Designing an antibody Fv against a STAS/SEC14 domain-containing protein

Target, a STAS/SEC14 domain-containing protein from Pseudomonadales (possibly one domain of it): MIAQEGYIRVTATTDINRTIAAQMADETTRRLKAENLEAALIDVRSRRNVEFASQNYHFANADVPALSLRKTDRIAVLADPDDDSHDFIEIVMRNTGYNLRIFRDEEEALAWLKI

Starting Fv, numbered sequentially along each chain: VH: QVQLQQSGAELVRAGSSVKMSCKASGYFQSSKIINWVKQRPGQGLEWIGYIIAKHEFVSYNEKFKGKTTLTVDRSSSTAYMQLRSLTSEDAAVYFCARPGSRNRSNGPFGLYSWGQGTTLTVSS VL: DIQMTQTTSSLSASLGDRVTISCRASQDLQFDFNWYQQKPDGTVKLLIYYAKRLFSGVPSRFSGSGSGTDYSLTISNLEHEDIATYFCQQTLGASFTFGGGTKLEIK

Modelled complex:
């Protein structure tokens, strides 16, 4: 049962600025490699992105490319239904070529990850 | 449902520039996105780019870099597209369009609402 | 850029028919794929998003199918209001490219 999930889960424990985002991206990248997986769920429910747009842009265009995250890996971001604070990250990450999507329903996120 | 109201038809001389508008009533509180799409007579749809109004972040189709500039005036809820160095190939209908609400697990890039289009004619 | 191909540019069918419109991508889109309808008056509407999800208010006779590089739009029980041009679109890449369109006419 657990062996059939095929994804890693990374949960935010604080609100997210560029430093926290970089730490989460590094953890995600390392665990995907260590577990030989291609899918991750980034749970940011109850947490807001509190970073300036310019810093979020630099995260996507400098910090993440310096990691070995594959652009084909599926990254699902799970946010609260009324929280749009993470939306800019989705935009800039996808503009940089990463396969990242925001979901507001956990079962939809997991279904997408299992494609 | 946000209504998108585009500026009227334009007749502009080759070599000059034109700026058209897209008013997005009710658009002011969050990361709202306006896409622009070109359609030449009898031709298909061609994606130009989008602007995120809150951040003024712009993403262009590479084909339209240098030809187009996307801007926004947040105080008037209006997005703008400027086309420069007009040629007969720029004669087209130009649409603005926006993605759907973020209240459900919808993708940000499905274009839920479309403006009526602005017809551009280029004269020699 | 990701190329989107609709090889059929024009299609004729009768009222009540079942019609399938195809679209091929140059790479796996992982469901980052939409269908649009453009009426003869130029009005454009979203029909299907995420390849298979019916947009709100779209009649259930419309459906999307496919995965990877091959996608289809099916219209069952064709009605007169379905006279339109249908465009596919990918939103996986940095540029959101459309297919060339398929014009549907009623005999």
């Amino acid at each position: 049962m657990i062996a059939q999930e095929g994804y890693i889960r990374v949960t935010a424990t604080t609100d997210i600025n560029r430093t926290i985002a970089a730490q989460m991206a590094d953890e995600t990248t390392r665990r995907l490699k260590a577990e030989n997986l291609e899918a991750a769920l980034i749970d940011v429910r109850s947490r807001r992105n509190v970073e300036f747009a310019s810093q979020n842009y630099h995260f996507a265009n400098a910090d993440v490319p310096a990691l070995s995250l594959r652009k084909t890996d599926r990254i699902a971001v799970l946010a609260d239904p009324d929280d749009d604070s993470h939306d800019f990250i989705e935009i800039v990450m996808r503009n940089t070529g990463y396969n990242l999507r925001i979901f507001r329903d956990e079962e939809e996120a997991l279904a997408w990850l299992k494609i | 449902q946000v209504q998108l109201q585009q500026s009227g038809a334009e007749l502009v001389r080759a070599g000059s520039s034109v700026k058209m508008s897209c008013k997005a009533s009710g658009y002011f509180q969050s990361s709202k996105i306006i896409n622009w799409v070109k359609q030449r007579p009898g031709q298909g749809l061609e994606w130009i780019g989008y602007i995120i109004a809150k951040h003024e972040f712009v993403s262009y189709n590479e084909k339209f870099k240098g030809k187009t500039t996307l801007t926004v005036d947040r105080s008037s809820s209006t997005a703008y597209m400027q086309l420069r160095s007009l040629t007969s190939e720029d004669a087209a209908v130009y649409f603005c369009a926006r993605p759907g609400s973020r209240n459900r697990s919808n993708g940000p890039f499905g274009l839920y609402s479309w403006g009526q289009g602005t017809t551009l004619t280029v004269s020699s | 850029d990701i190329q989107m191909t609709q090889t059929t540019s024009s299609l004729s069918a009768s009222l009540g028919d079942r019609v399938t419109i195809s679209c091929r991508a140059s790479q796996d889109l992982q469901f980052d794929f939409n269908w649009y309808q453009q009426k003869p008056d130029g009005t454009v509407k979203l029909l299907i998003y995420y390849a298979k999800r019916l947009f709100s208010g779209v009649p259930s006779r419309f459906s999307g199918s496919g995965s990877g590089t091959d996608y289809s739009l099916t219209i069952s029980n064709l009605e007169h209001e379905d006279i339109a041009t249908y465009f596919c679109q990918q939103t996986l890449g940095a540029s959101f490219t459309f297919g060339g369109g398929t014009k549907l006419e009623i005999k």

Every structure and every effect on binding described here comes from computation, and none has been measured.

1. Q: What happens when the starting design receives VH R102L in CDR-H3 and VL L92P in CDR-L3?

A: The mutant scores below the starting design, which remains the template, meaning the best design so far. One change replaces a positive charge with a hydrophobic side chain, and the other restricts a loop backbone. Neither design settles into a reliable position on the target, so contacts cannot explain the drop.

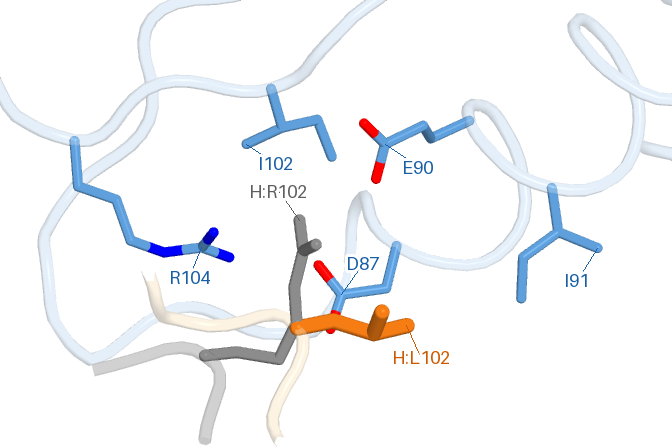
VH R102L near target Asp87, Glu90, Ile91, Ile102 and Arg104, with the old side chain in gray, the new one in orange and target residues in blue. Only one of the repeated predictions is pictured each time, with dashes for its possible hydrogen bonds; a bond that most other predictions lack is treated as absent in the text.

2. Q: How does VH S101K, in CDR-H3, affect the design?

A: It is predicted to improve binding, and the mutant becomes the template. The Fv now takes up a defined position on the target, yet Lys101 makes no lasting contact there. The benefit may be indirect, perhaps through the shape or charge of the loop.

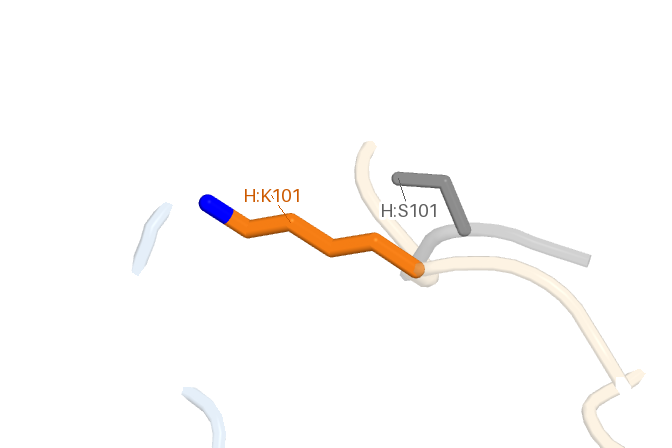
VH S101K, with no target residue near enough to draw.

3. Q: What follows from VH I52N in CDR-H2 together with VL D28T in CDR-L1?

A: The pair is predicted to impair binding severely and is dropped. In the template, VH Ile52 rests against target Phe88 and Ile91, while VL Asp28 only grazes target Arg74. The mutant has no dependable binding position. A polar asparagine probably suits that hydrophobic helical surface poorly, although the VL change may contribute too.

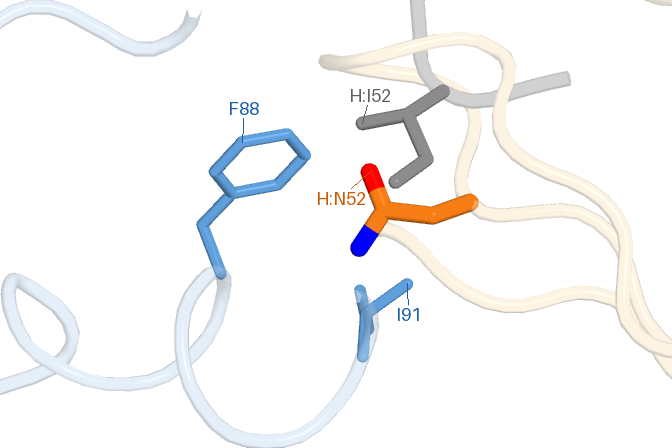
VH I52N beside target Phe88 and Ile91.

4. Q: How does the design respond to VH F57Y in CDR-H2 and VL L92F in CDR-L3?

A: This mutant is predicted to bind better, and both changes are kept. VH Tyr57 preserves the phenylalanine's packing against target Tyr57, Phe88, Ile91 and Val92, and adds a hydrogen bond to target Asn95. Tyrosine fits naturally where a hydrophobic patch has a polar edge. VH Tyr50 also gains a hydrogen bond to that asparagine, while VH Ser59 loses one. VL Leu92 only brushed target Arg94 and Asn99, whereas Phe92 hydrogen-bonds to Arg94 through the backbone. Either change, or both, could account for the gain.

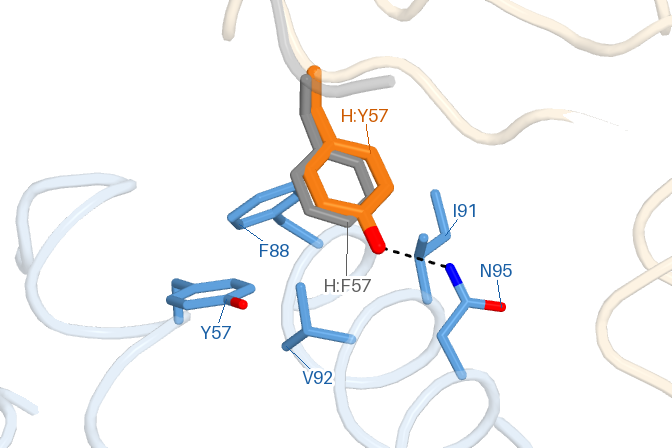
VH F57Y among target Tyr57, Phe88, Ile91, Val92 and Asn95.

5. Q: What does VL A94V do in CDR-L3?

A: The mutant scores above the template and replaces it. Alanine hardly reaches target Asn95, but the larger valine packs against it. Filling this small gap probably explains the gain, which comes even though VH Ser105 loses contact with target Glu108.

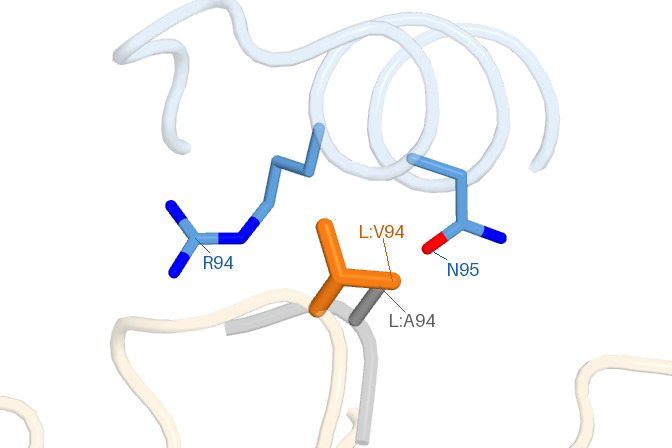
VL A94V beside target Arg94 and Asn95.

6. Q: What is the effect of VH I52V in CDR-H2?

A: Valine is predicted to improve binding and is carried forward. Isoleucine lay against target Phe88 and Ile91, and the shorter side chain keeps only Ile91. VL Tyr50 also loses its packing with target Arg101. These losses do not explain the gain. Taken with mutant 3, the result suggests that the position favors a compact hydrophobic residue.

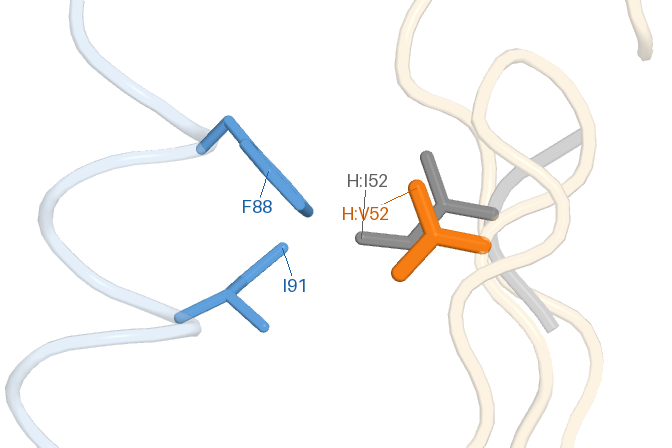
VH I52V beside target Phe88 and Ile91.

7. Q: How does the template fare with VH L111R in CDR-H3?

A: The mutant is predicted to bind worse, so leucine stays. Neither side chain holds a contact with the target, but the interface shifts. VH Lys32 gains a salt bridge to target Asp87, VH Pro108 packs against that same residue, and VH Asn106 forms a backbone hydrogen bond with target Arg104. Meanwhile, salt bridges are lost from VH Arg102 to target Glu90 and from VH Arg104 to target Glu108. Leucine may help support the loop in a way that a charged residue cannot.

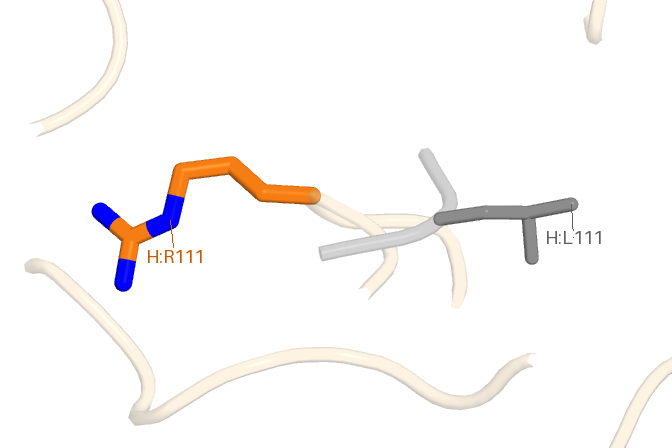
VH L111R, with the old binder overlaid on the new pose and no target residue near enough to draw.

8. Q: What comes of pairing VH A53M with VH K54L in CDR-H2?

A: Predicted binding is about the same, and the template is retained. Neither position engages the target before or after the changes, so the added hydrophobic surface apparently finds nothing there to pack against.

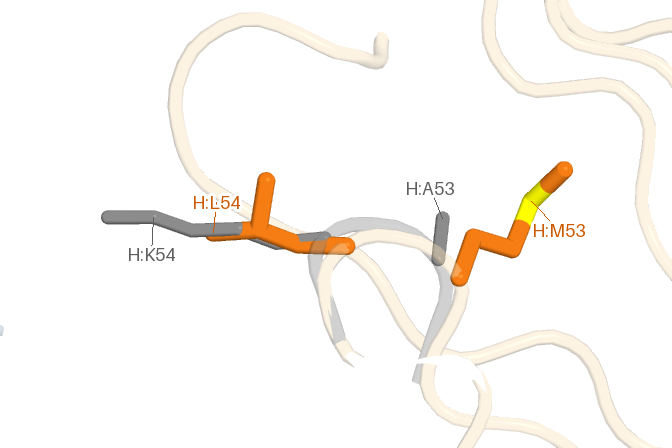
VH A53M and K54L, with no target residue near enough to draw.

9. Q: What happens with VH S105K in CDR-H3?

A: The mutant scores about level with the template and is not adopted. Neither serine nor lysine keeps a steady contact with the target. The neighboring VH Arg104 trades its salt bridge to target Glu108 for packing against target Asp105, which suggests that this bridge is replaceable.

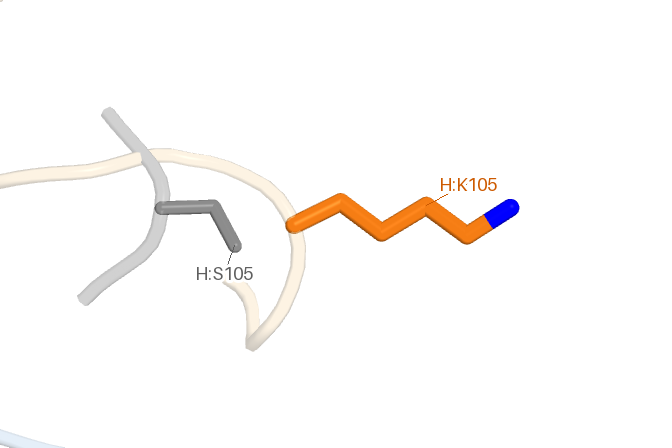
VH S105K, with no target residue near enough to draw.

10. Q: How does VL F96Y, in CDR-L3, compare with the template?

A: It leaves predicted binding essentially unchanged, so phenylalanine stays. Neither ring makes a persistent target contact, and unlike the hydroxyl added at VH position 57, this one finds no partner on the target. Elsewhere, VL Gln30 gains a hydrogen bond to target Arg74, and VH Pro108 loses contact with target Glu90.

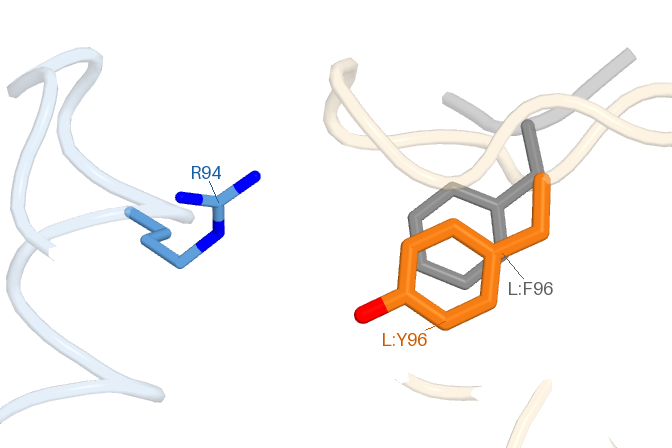
VL F96Y near target Arg94.

11. Q: What results from VH Y57L in CDR-H2 combined with VL D32N in CDR-L1?

A: The mutant scores far below the template and is discarded. In the template, VH Tyr57 covers the hydrophobic patch and hydrogen-bonds to target Asn95, while VL Asp32 forms salt bridges with target Arg94 and Arg101. Leucine lacks the ring and hydroxyl, and asparagine lacks the negative charge. The mutant no longer has a reliable position on the target. Both losses plausibly matter, but their shares cannot be separated.

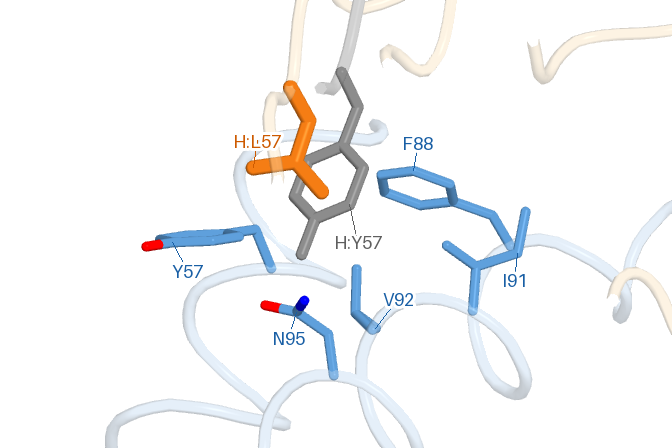
VH Y57L among target Tyr57, Phe88, Ile91, Val92 and Asn95.

12. Q: What do VL F31P in CDR-L1 and VL F92V in CDR-L3 do together?

A: They are predicted to impair binding, and neither is kept. VL Phe31 packs against target Ile115, whereas proline meets target Arg101 and Trp112. VL Phe92, which in this template rests on target Asn99, gives way to a valine that only skims target Arg94 and Arg101. VL Gln30 also loses its hydrogen bond to Asn99. VH Ser59 gains a hydrogen bond to target Asn95 and VH Phe109 packs against target Ile91, but these apparently do not compensate. The looser hold around Asn99 is one possible cause.

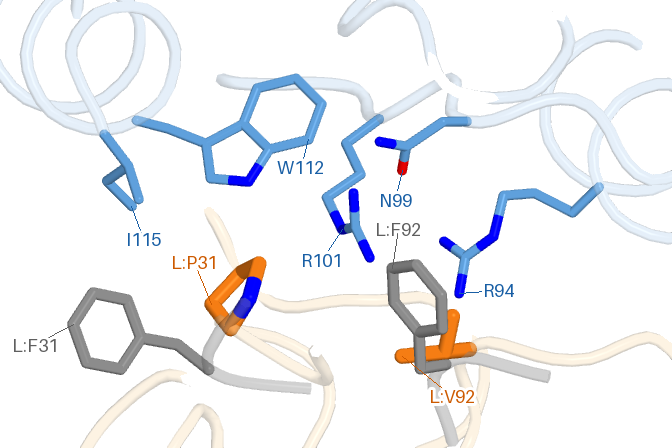
VL F31P and F92V near target Arg94, Asn99, Arg101, Trp112 and Ile115.

13. Q: How does the design fare with VH N103D and VH P108G, both in CDR-H3?

A: It is predicted to bind better, and this mutant becomes the template. VH Asn103 lightly touches target Arg104, and aspartate lightly touches both that residue and target Pro81. Its negative charge may suit the nearby arginine, although no salt bridge appears. Glycine gives up the proline's packing on target Glu90, while VH Phe109 gains packing on target Ile91, perhaps because the backbone is freer. The bridge from VH Arg104 to target Glu108 is lost. Neither change can be credited alone.

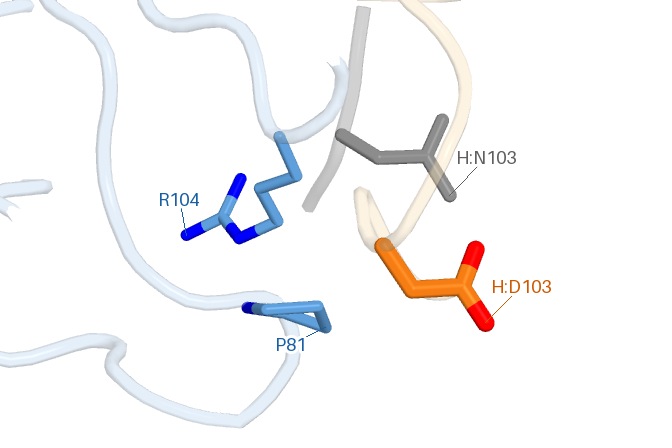
VH N103D near target Pro81 and Arg104.

14. Q: What does VH L111R do in this altered CDR-H3?

A: Here it is predicted to impair binding greatly, and leucine is retained. Position 111 again makes no steady target contact with either side chain. VH Val52 gains packing on target Phe88 and VH Ser59 a hydrogen bond to target Asn95. However, VH Arg102 loses both its salt bridge to target Glu90 and its backbone hydrogen bond to target Arg104. That bridge also broke in mutant 7, suggesting that arginine at 111 unsettles an important anchor from a distance.

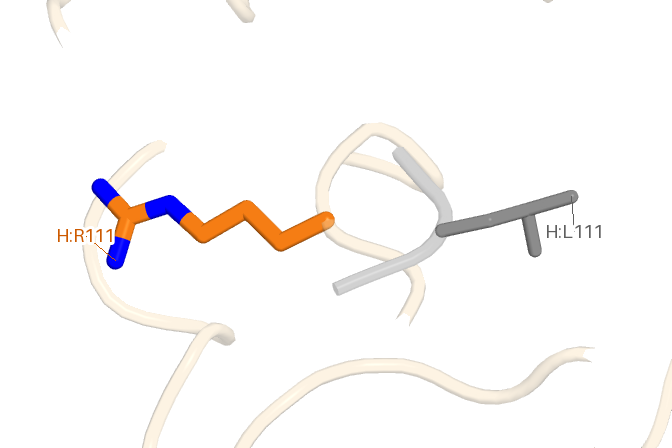
VH L111R, with the old binder overlaid on the new pose and no target residue near enough to draw.

15. Q: What is the result of VH I33P in CDR-H1 with VH K54L in CDR-H2?

A: The mutant scores much the same as the template, which stands. Proline loses the isoleucine's faint contact with target Ile91, and position 54 still does not engage the target. New contacts bring no net predicted gain: VH Lys32 forms a salt bridge with target Asp87, VH Phe109 packs on target Glu90, and VL Asp32 packs on target Arg101.

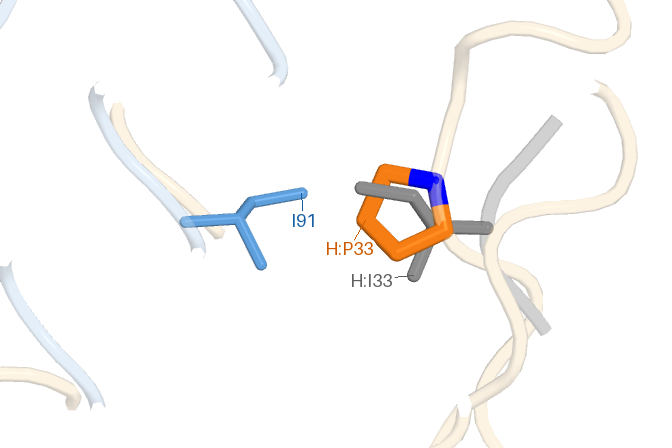
VH I33P near target Ile91.

The best design overall is mutant 13. It carries VH I52V, F57Y, S101K, N103D and P108G, plus VL L92F and A94V. It scores far above the start, and its interface is predicted with confidence.

Final sequence: VH: QVQLQQSGAELVRAGSSVKMSCKASGYFQSSKIINWVKQRPGQGLEWIGYIVAKHEYVSYNEKFKGKTTLTVDRSSSTAYMQLRSLTSEDAAVYFCARPGKRDRSNGGFGLYSWGQGTTLTVSS VL: DIQMTQTTSSLSASLGDRVTISCRASQDLQFDFNWYQQKPDGTVKLLIYYAKRLFSGVPSRFSGSGSGTDYSLTISNLEHEDIATYFCQQTFGVSFTFGGGTKLEIK

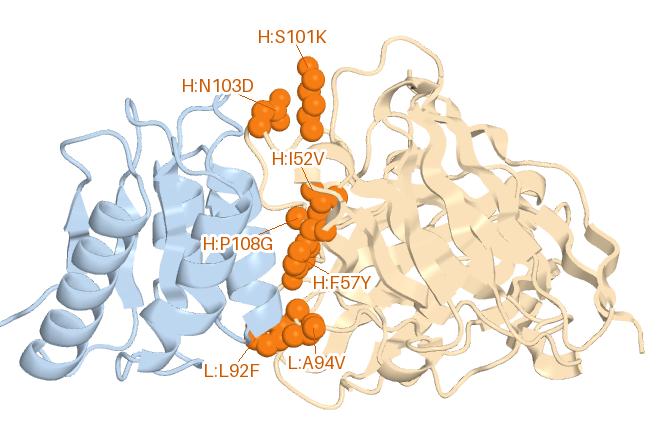
The whole final complex, with the target in pale blue, the binder in pale orange and side chains that differ from the start as orange spheres.

What does this target want from a binder? The predictions favor aromatic cover for its hydrophobic helical surface. VH Tyr57 lies against target Tyr57, Phe88, Ile91 and Val92. Around it, VH His55 meets target Ala53 and Phe88, VH Tyr50 meets Ile91, and VH Phe109 meets Ile91 and Arg94. A compact hydrophobic residue suits VH position 52. At the polar edge, target Asn95 takes hydrogen bonds from VH Tyr50 and Tyr57 and packing from VL Val94.

The favored design also matches the surrounding charges, with VL Asp32 facing target Arg94 and Arg101, VH Arg102 facing target Glu90, and VL Arg53 facing target Glu108. VH Arg102 makes a backbone hydrogen bond to target Arg104 despite their like charges. VL Thr91 bonds to target Arg94 through the backbone, VL Gln30 and Phe92 hold target Asn99, and VH Asn106 packs on target Phe103.

The predictions most clearly disfavor arginine at VH position 111. On the evidence of paired changes only, they also argue against a polar residue at VH 52, losing the tyrosine at VH 57, neutralizing VL Asp32, and shrinking the aromatic residues at VL 31 and 92.